Side-chain replacements in a nanobody directed at an ImmA/IrrE family metallo-endopeptidase

The target is an ImmA/IrrE family metallo-endopeptidase from Thermomicrobia, or possibly one domain of it: MGGLPSIAGTALAEFIRRHRAHDTVPVPVIDIAEREGWEIEFRSDLGKIRGISGVYRGVKLMWINALLPLEEQRAVVAHELGHWLNGDQRVIELCQHGSFAYLWDRKLERQATLTGACLLVPSWAIREYQTIEAIAAACAVPPWLVKMRLGLV

The starting binder is a nanobody of 126 residues: QVQLVESGGGLVQAGGSLRLSCAASGRTSSIYEIGWFRQAPGKEREIVGAIHLQYGIKYYADSVRGRVTISRDYAQNTVYLQMNSLKPEDTAVYYCAAVVRPIKHLGFAPEQYDYWGQGTQVTVSS

This is the structural model for those sequences.
């Protein structure tokens, strides 16, 4: 029980119920994000940036680093959704040179990742599978995300 | 043990749209990824876009970004390439291809794909 976040009565819990997100694993997180109105682009030109999301000219835009392993890309989508579910104020300003400006806060980043981990790794999957590796494989997420989900990092 | 058949190619005016189909048969449950490639005369075969069938992750090459969309019909084992705002430089033979092994990254190069269709010609007139 220690280290597992409660999702009861939260925006995340309502989001999971609305999309039936935890009916099966892997959670169809890209489909869910698109149903929520996100325009997702998987880009190869982001350098070291793993992902960015925000509202630009009224459009919910999400850019994900296509050079990451596929399970990492899934984790990044969930992380970006986590920001929006947590109510984080994210404003993306695209400059003429393609650079981005937004508020950054390490605590907000960790909380977004924890929200994303709860989205991608259902409690029943933790009970069903025996090891971090088995949970990660079933949920199609990196093992480090499972460790965060379990409160071990 | 996977067969892929493209259809939907043809002649279209610049600015027009076309939807290509990639119908898969055989051991279709072994397919992890479908990629769309094109080859213009005298050029190397290049990626147009790809989709991971389980995760729904989609990639589009920069030259077509914003103008193409990959979608699929689970019931028909068919993947579509919707192309809009077509330009004469989009003229090429278009191929679909499949990866039938577990992957950690989408394949961007033709050498990463296991099975190929025969191709369908798309010609965009000015």
């Amino acid at each position: 029980m220690g280290g597992l976040p409660s999702i009861a009565g939260t925006a995340l819990a309502e989001f999971i119920r609305r999309h039936r997100a935890h009916d099966t694993v892997p959670v169809p997180v890209i489909d869910i994000a698109e149903r929520e109105g996100w325009e997702i682009e998987f880009r190869s030109d982001l350098g070291k940036i793993r992902g960015i999301s925000g509202v630009y000219r009224g459009v919910k835009l999400m850019w994900i680093n296509a050079l990451l392993p596929l399970e990492e890309q899934r984790a990044v989508v969930a992380h970006e959704l986590g920001h929006w579910l947590n109510g984080d104020q994210r404003v993306i300003e695209l400059c003429q040179h393609g650079s981005f400006a937004y508020l950054w806060d390490r605590k907000l980043e960790r909380q977004a990742t924890l929200t994303g981990a709860c989205l991608l790794v259902p409690s029943w999957a933790i009970r069903e599978y025996q090891t971090i590796e088995a949970i990660a494989a079933a949920c199609a997420v990196p093992p480090w995300l499972v460790k965060m989900r379990l409160g071990l990092v | 043990q996977v067969q892929l058949v493209e259809s939907g190619g043809g002649l279209v005016q610049a600015g027009g749209s076309l939807r290509l189909s990639c119908a898969a048969s055989g051991r279709t449950s072994s397919i992890y990824e479908i990629g769309w490639f094109r080859q213009a005369p005298g050029k190397e075969r290049e990626i147009v876009g790809a989709i991971h069938l389980q995760y729904g992750i989609k990639y589009y090459a920069d030259s077509v970004r914003g103008r193409v969309t990959i979608s699929r019909d689970y019931a028909q084992n068919t993947v579509y390439l919707q192309m809009n705002s077509l330009k004469p430089e989009d003229t090429a033979v278009y191929y679909c291809a499949a990866v039938v092994r577990p992957i950690k990254h989408l394949g961007f190069a033709p050498e990463q794909y296991d099975y190929w269709g025969q191709g369908t010609q798309v010609t965009v007139s000015s």

The site combines helical target residues (I30, D31, E34, L70, E71, Q73, R74), a strand (E41 to R43) and loop residues (P26, S44, D45, A66 to P69, A140). Initially, the binder's CDR2 meets it through H52, Y55, I57 and Y59, its CDR3 through I103 to L106 and F108, and its framework through R65. Numbering runs sequentially along each chain and follows no antibody scheme.

All structures and binding outcomes described here come from computation rather than measurement. Each round modifies the best design so far, called the reference, and is judged against it.

1. Replacing H with L at position 52 has a strongly unfavorable effect on predicted binding. In the reference, this CDR2 histidine rests against target L70. Leucine might seem a natural partner for another leucine, but the variant cannot be placed reliably on the target, which suggests that the flat ring or its polarity matters.

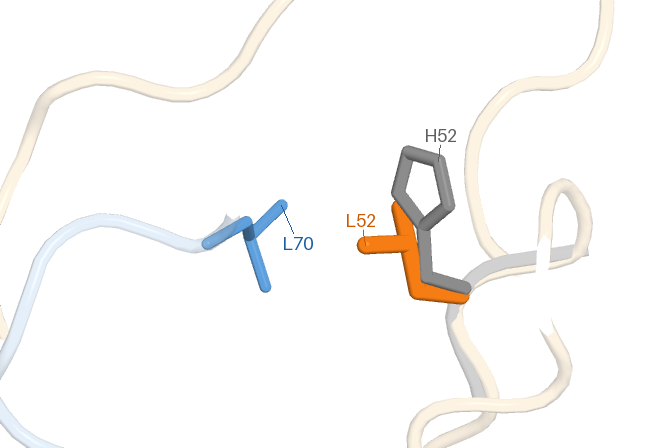
H to L at position 52 beside target L70, overlaid on the reference pose, with the old side chain gray, the new one orange and target residues blue. Dashes in these pictures mark polar contacts in a single prediction; some don't hold up in repeat predictions, and the text doesn't count them.

2. With I to F at position 57 and F to V at position 108, predicted affinity declines sharply from the reference. Binder I57 sits among target I30, F42, L70 and Q73, while binder F108 covers target L67. No dependable complex emerges. Crowding at the first position and lost coverage at the second are both plausible, and this round cannot separate them.

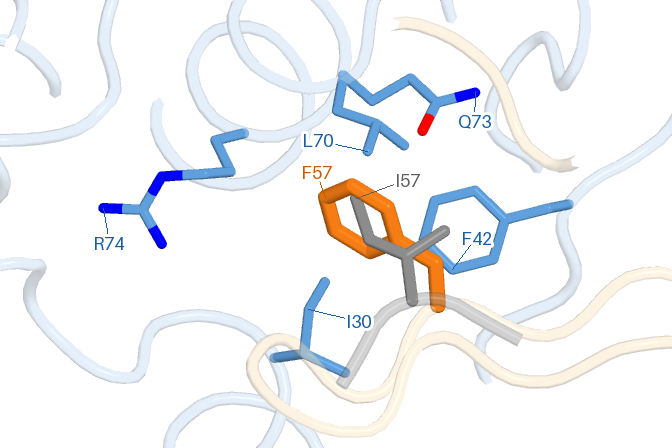
I to F at position 57, with target I30, F42, L70, Q73 and R74.

3. The variant with I to W at position 57 is predicted to bind far worse. Its binding geometry is uncertain, but the largely hydrophobic recess around the isoleucine probably has too little room for an indole ring.

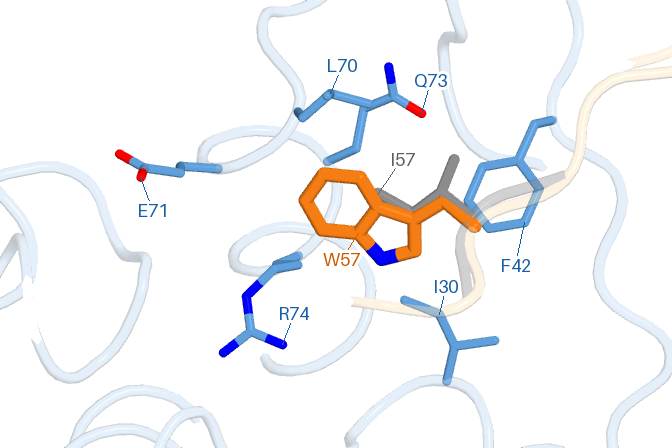
I to W at position 57, overlaid on the reference pose, with target I30, F42, L70, E71, Q73 and R74.

4. When I gives way to L at position 57, modelled affinity falls steeply. Again there is no trustworthy pose. Leucine matches isoleucine in volume and is similarly hydrophobic, so the recess by target I30 and F42 appears to discriminate by shape, including where the side chain branches.

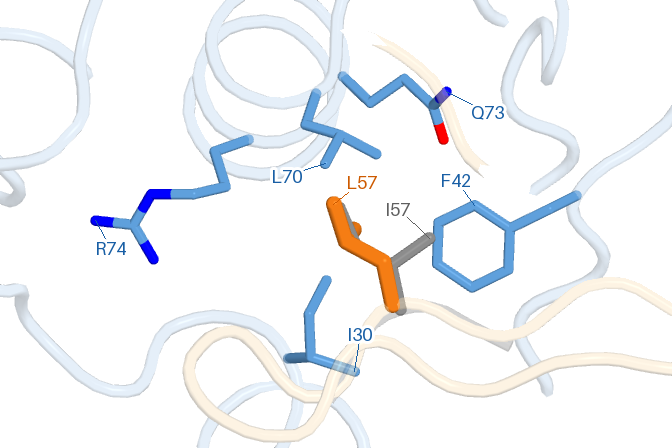
I to L at position 57, with target I30, F42, L70, Q73 and R74.

5. Between the reference and the variant with I to L at position 103, the better predicted binder is the variant. The CDR3 isoleucine lies against target L70, whereas the leucine only grazes it, and binder F108 gains a contact with target A66. The loop may settle more favorably, although the local contact does not explain the gain. L103 is carried forward.

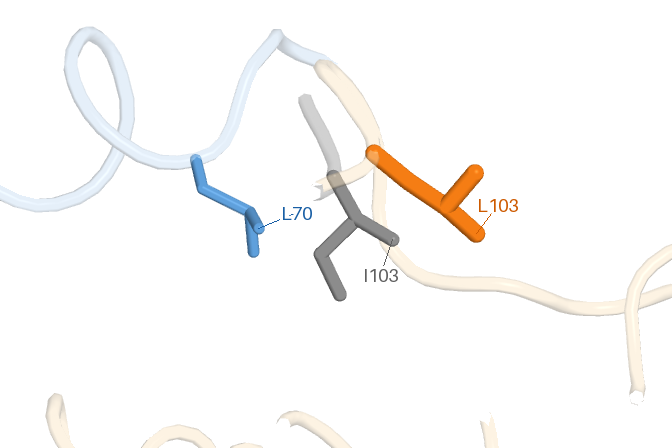
I to L at position 103, with target L70.

6. For I to V at position 57, the model gives severely impaired binding. Valine still touches target I30, F42 and L70 but no longer reaches Q73. Binder Y55 loses its hydrogen bond to target E71, and binder Y59 parts from target S44; a new salt bridge from binder K58 to target E34 does not compensate. Since valine branches as isoleucine does, length evidently matters too.

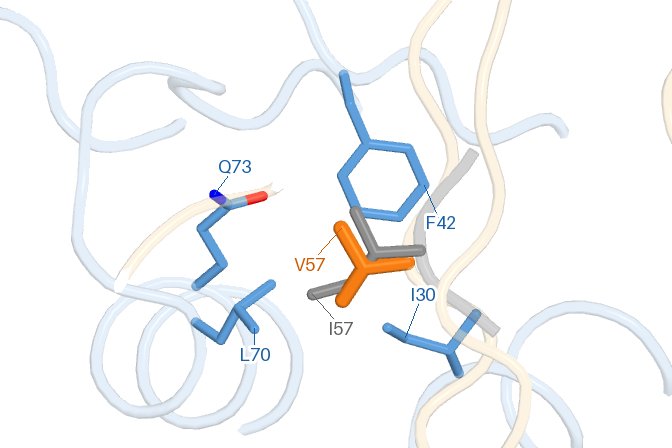
I to V at position 57, with target I30, F42, L70 and Q73.

7. Replacing H with Y at position 105 has a favorable effect on predicted binding. The histidine contacts target L68 and P69, and the tyrosine adds L67, plausibly because its larger ring covers more of this nonpolar loop. The gain comes although binder Y55 loses its hydrogen bond to target E71 and binder I57 its contact with target L70. Y105 joins the reference.

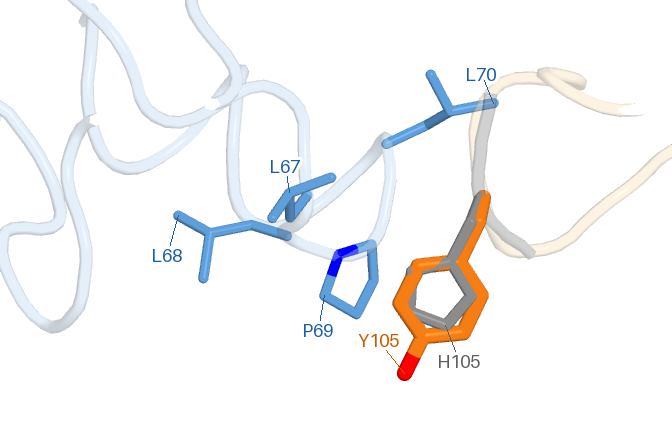
H to Y at position 105, with target L67, L68, P69 and L70.

8. With I to F at position 57, now made alone, computed affinity drops far below the reference. Isoleucine here touches target I30, F42 and Q73, while the variant has no reliable placement. Phenylalanine is thus damaging without the accompanying replacement of round 2, consistent with a recess too tight for aromatic rings.

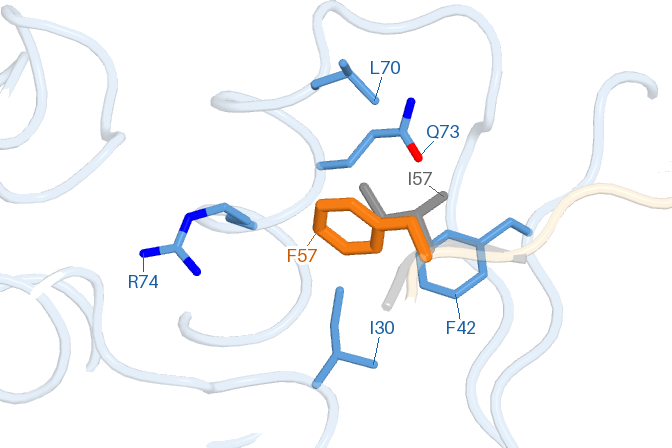
I to F at position 57, overlaid on the reference pose, with target I30, F42, L70, Q73 and R74.

9. The variant with Y to I at position 59 is expected to bind worse. Tyrosine lies against target S44 and A66 and hydrogen-bonds to S44; the shorter, nonpolar isoleucine holds no lasting contact, and binder L106 also leaves target L70. Several contacts appear elsewhere, including the hydrogen bond from binder Y55 to target E71, and binder D62 and R65 move away from like charges. The tyrosine's reach and hydroxyl apparently outweigh these benefits.

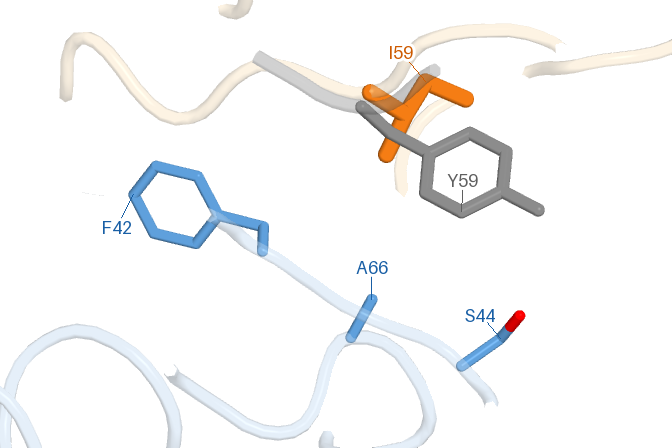
Y to I at position 59, with target F42, S44 and A66.

10. When G to N at position 56 and A to K at position 109 enter together, predicted affinity rises. Glycine only brushes target I30, whereas asparagine rests on I30 and D31 and hydrogen-bonds to D31 and E34, its amide suiting these acidic residues. Binder K58 also gains a salt bridge to target E34. Neither residue at position 109 makes a persistent target contact, so N56 is the likelier contributor, though no variant isolates it. Both replacements are kept.

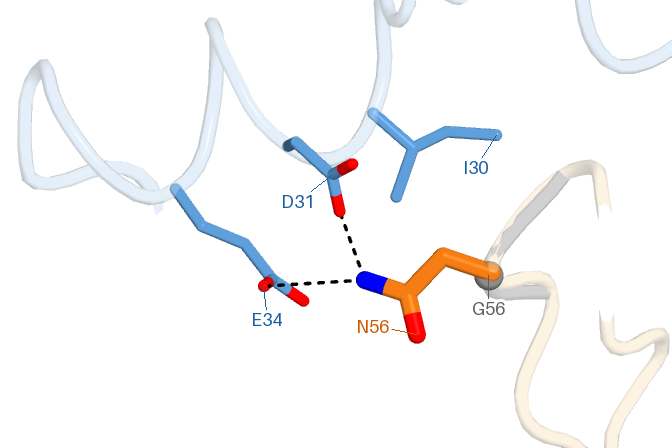
G to N at position 56, with target I30, D31 and E34.

11. Between the reference and the variant with Y to P at position 55, the reference is by far the better predicted binder. The tyrosine spans target L70, R74 and A140, and the proline variant yields no credible complex. Proline removes the aromatic surface and restricts the backbone, either of which could disrupt CDR2.

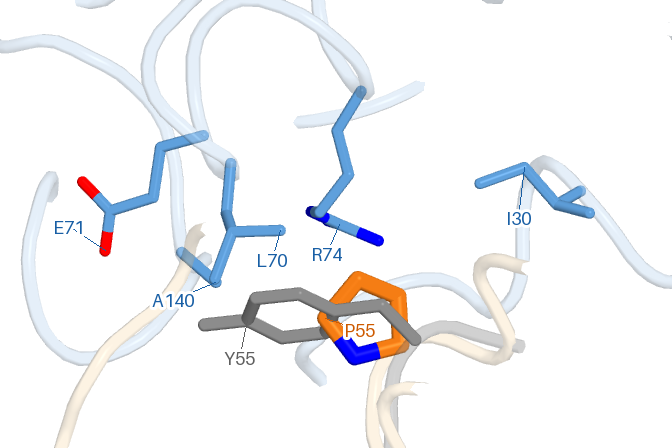
Y to P at position 55, overlaid on the reference pose, with target I30, L70, E71, R74 and A140.

12. For Y to I at position 55, modelled binding is greatly impaired. Isoleucine keeps target L70 and R74 but misses A140. Its neighbors suffer too: binder H52 leaves target L70, binder N56 leaves target I30, and the K58 salt bridge breaks. Together with round 11, this suggests that the long aromatic side chain helps seat the whole loop.

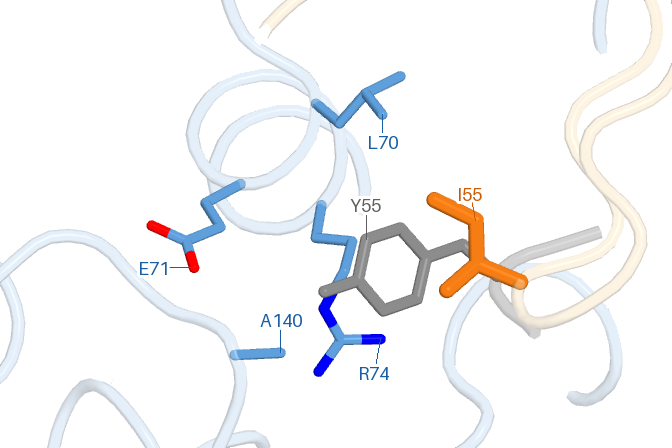
Y to I at position 55, with target L70, E71, R74 and A140.

13. Replacing Y with H at position 105 is neutral for predicted binding. Histidine retains target L68 and P69 but gives up L67, and packing is lost between binder N56 and target D31 and between binder K104 and target P69. These losses do not explain the tie; perhaps the advantage seen in round 7 matters less after round 10. The reference keeps Y105.

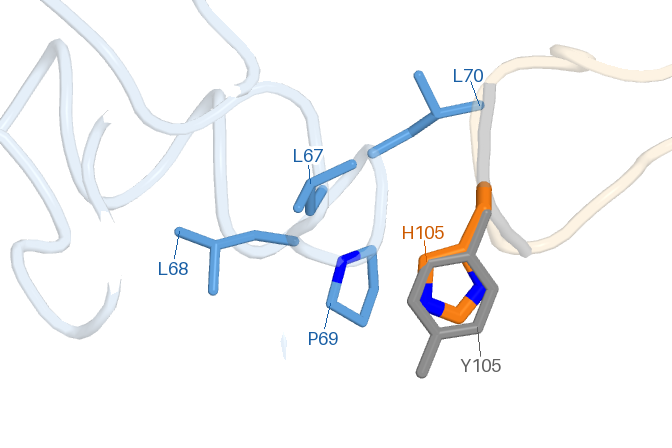
Y to H at position 105, with target L67, L68, P69 and L70.

14. With F to L at position 108, computed affinity shows no clear departure from the reference. Phenylalanine covers target A66 and L67, while leucine scarcely reaches L67. That coverage therefore seems to contribute little in this design, which also cautions against crediting it for round 5. F108 stays.

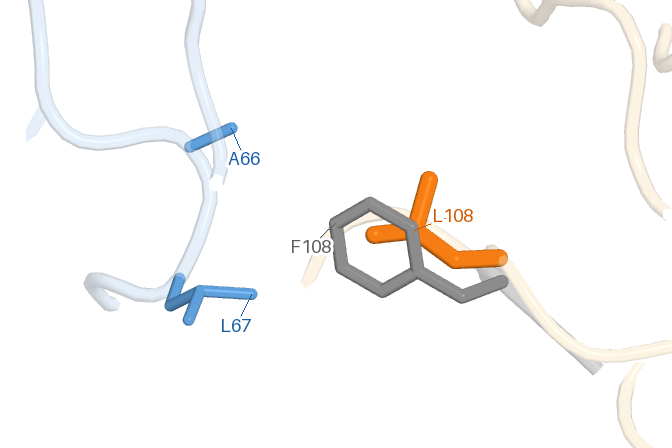
F to L at position 108, with target A66 and L67.

15. The variant with Y to E at position 59 is predicted to bind much worse. The tyrosine's contacts with target S44 and A66 give way to a complex too uncertain to interpret. Glutamate, like isoleucine, lacks the phenolic ring, and its charge may additionally be repelled by nearby target D45.

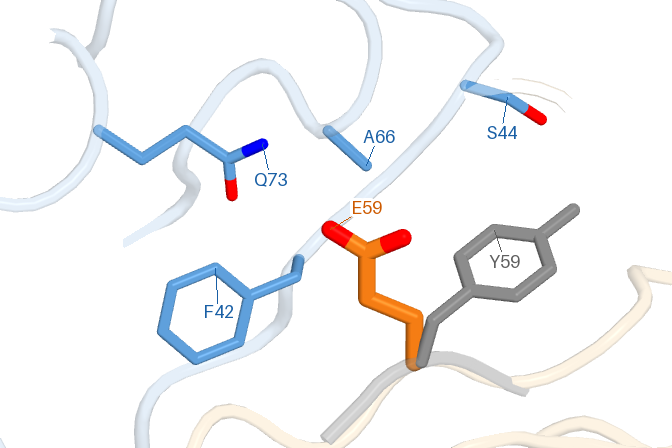
Y to E at position 59, overlaid on the reference pose, with target F42, S44, A66 and Q73.

16. When Y becomes L at position 105, expected affinity falls sharply. Of target L67, L68 and P69, leucine retains only P69. Binder N56 loses its packing against target D31, as does binder I57 against target Q73, although binder R65 gains a salt bridge to target E41. Because histidine is tolerated here, a flat ring appears more important than hydrophobicity.

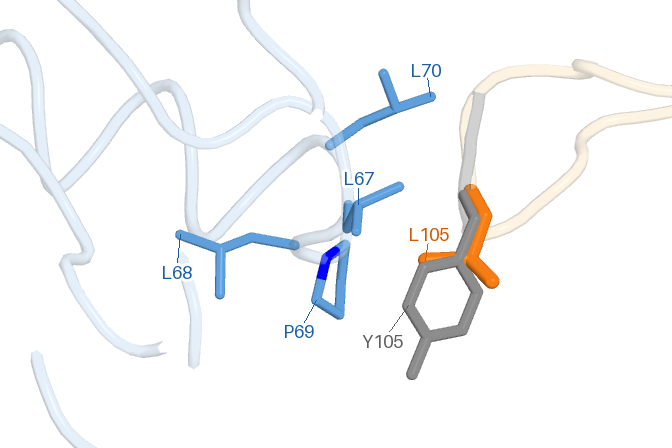
Y to L at position 105, with target L67, L68, P69 and L70.

The best design overall is the reference established in round 10. It carries G to N at position 56, I to L at position 103, H to Y at position 105 and A to K at position 109. Its interface is modelled with confidence, and it is predicted to bind far better than the starting nanobody.

Its sequence is: QVQLVESGGGLVQAGGSLRLSCAASGRTSSIYEIGWFRQAPGKEREIVGAIHLQYNIKYYADSVRGRVTISRDYAQNTVYLQMNSLKPEDTAVYYCAAVVRPLKYLGFKPEQYDYWGQGTQVTVSS

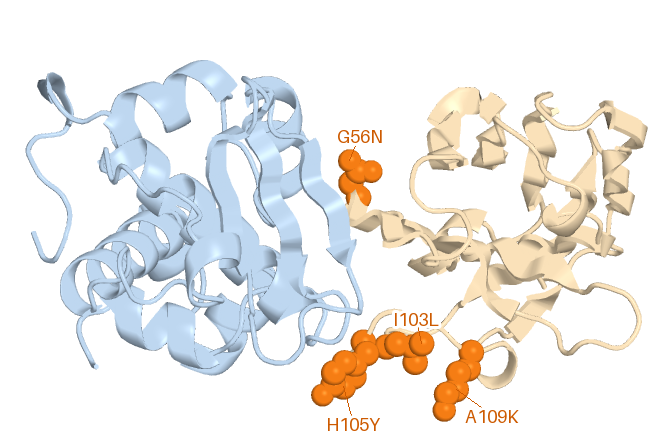
The final complex, with the target pale blue, the binder pale orange and the side chains that differ from the start as orange spheres.

Against this target, the predictions favor a closely fitted CDR2. On the binder, this means histidine at 52 against target L70, tyrosine at 55 across L70, R74 and A140, isoleucine at 57 against F42 and Q73, and tyrosine at 59 reaching S44 and A66. The target's acidic D31 and E34 appear well served by a hydrogen-bond donor at binder position 56 and a positive charge at 58, although N56 is assessed only together with K109.

In CDR3, the predictions favor leucine over isoleucine at 103 and a ring, tyrosine or histidine, at 105 over target L68 and P69. Binder K104 and L106 hold target L70 through a backbone hydrogen bond and packing respectively, though neither is varied, and position 108 accepts phenylalanine or leucine. The predictions disfavor changing the size or branching of binder I57, exchanging the rings at 52, 55, 59 or 105 for aliphatic side chains, and placing proline at 55 or glutamate at 59.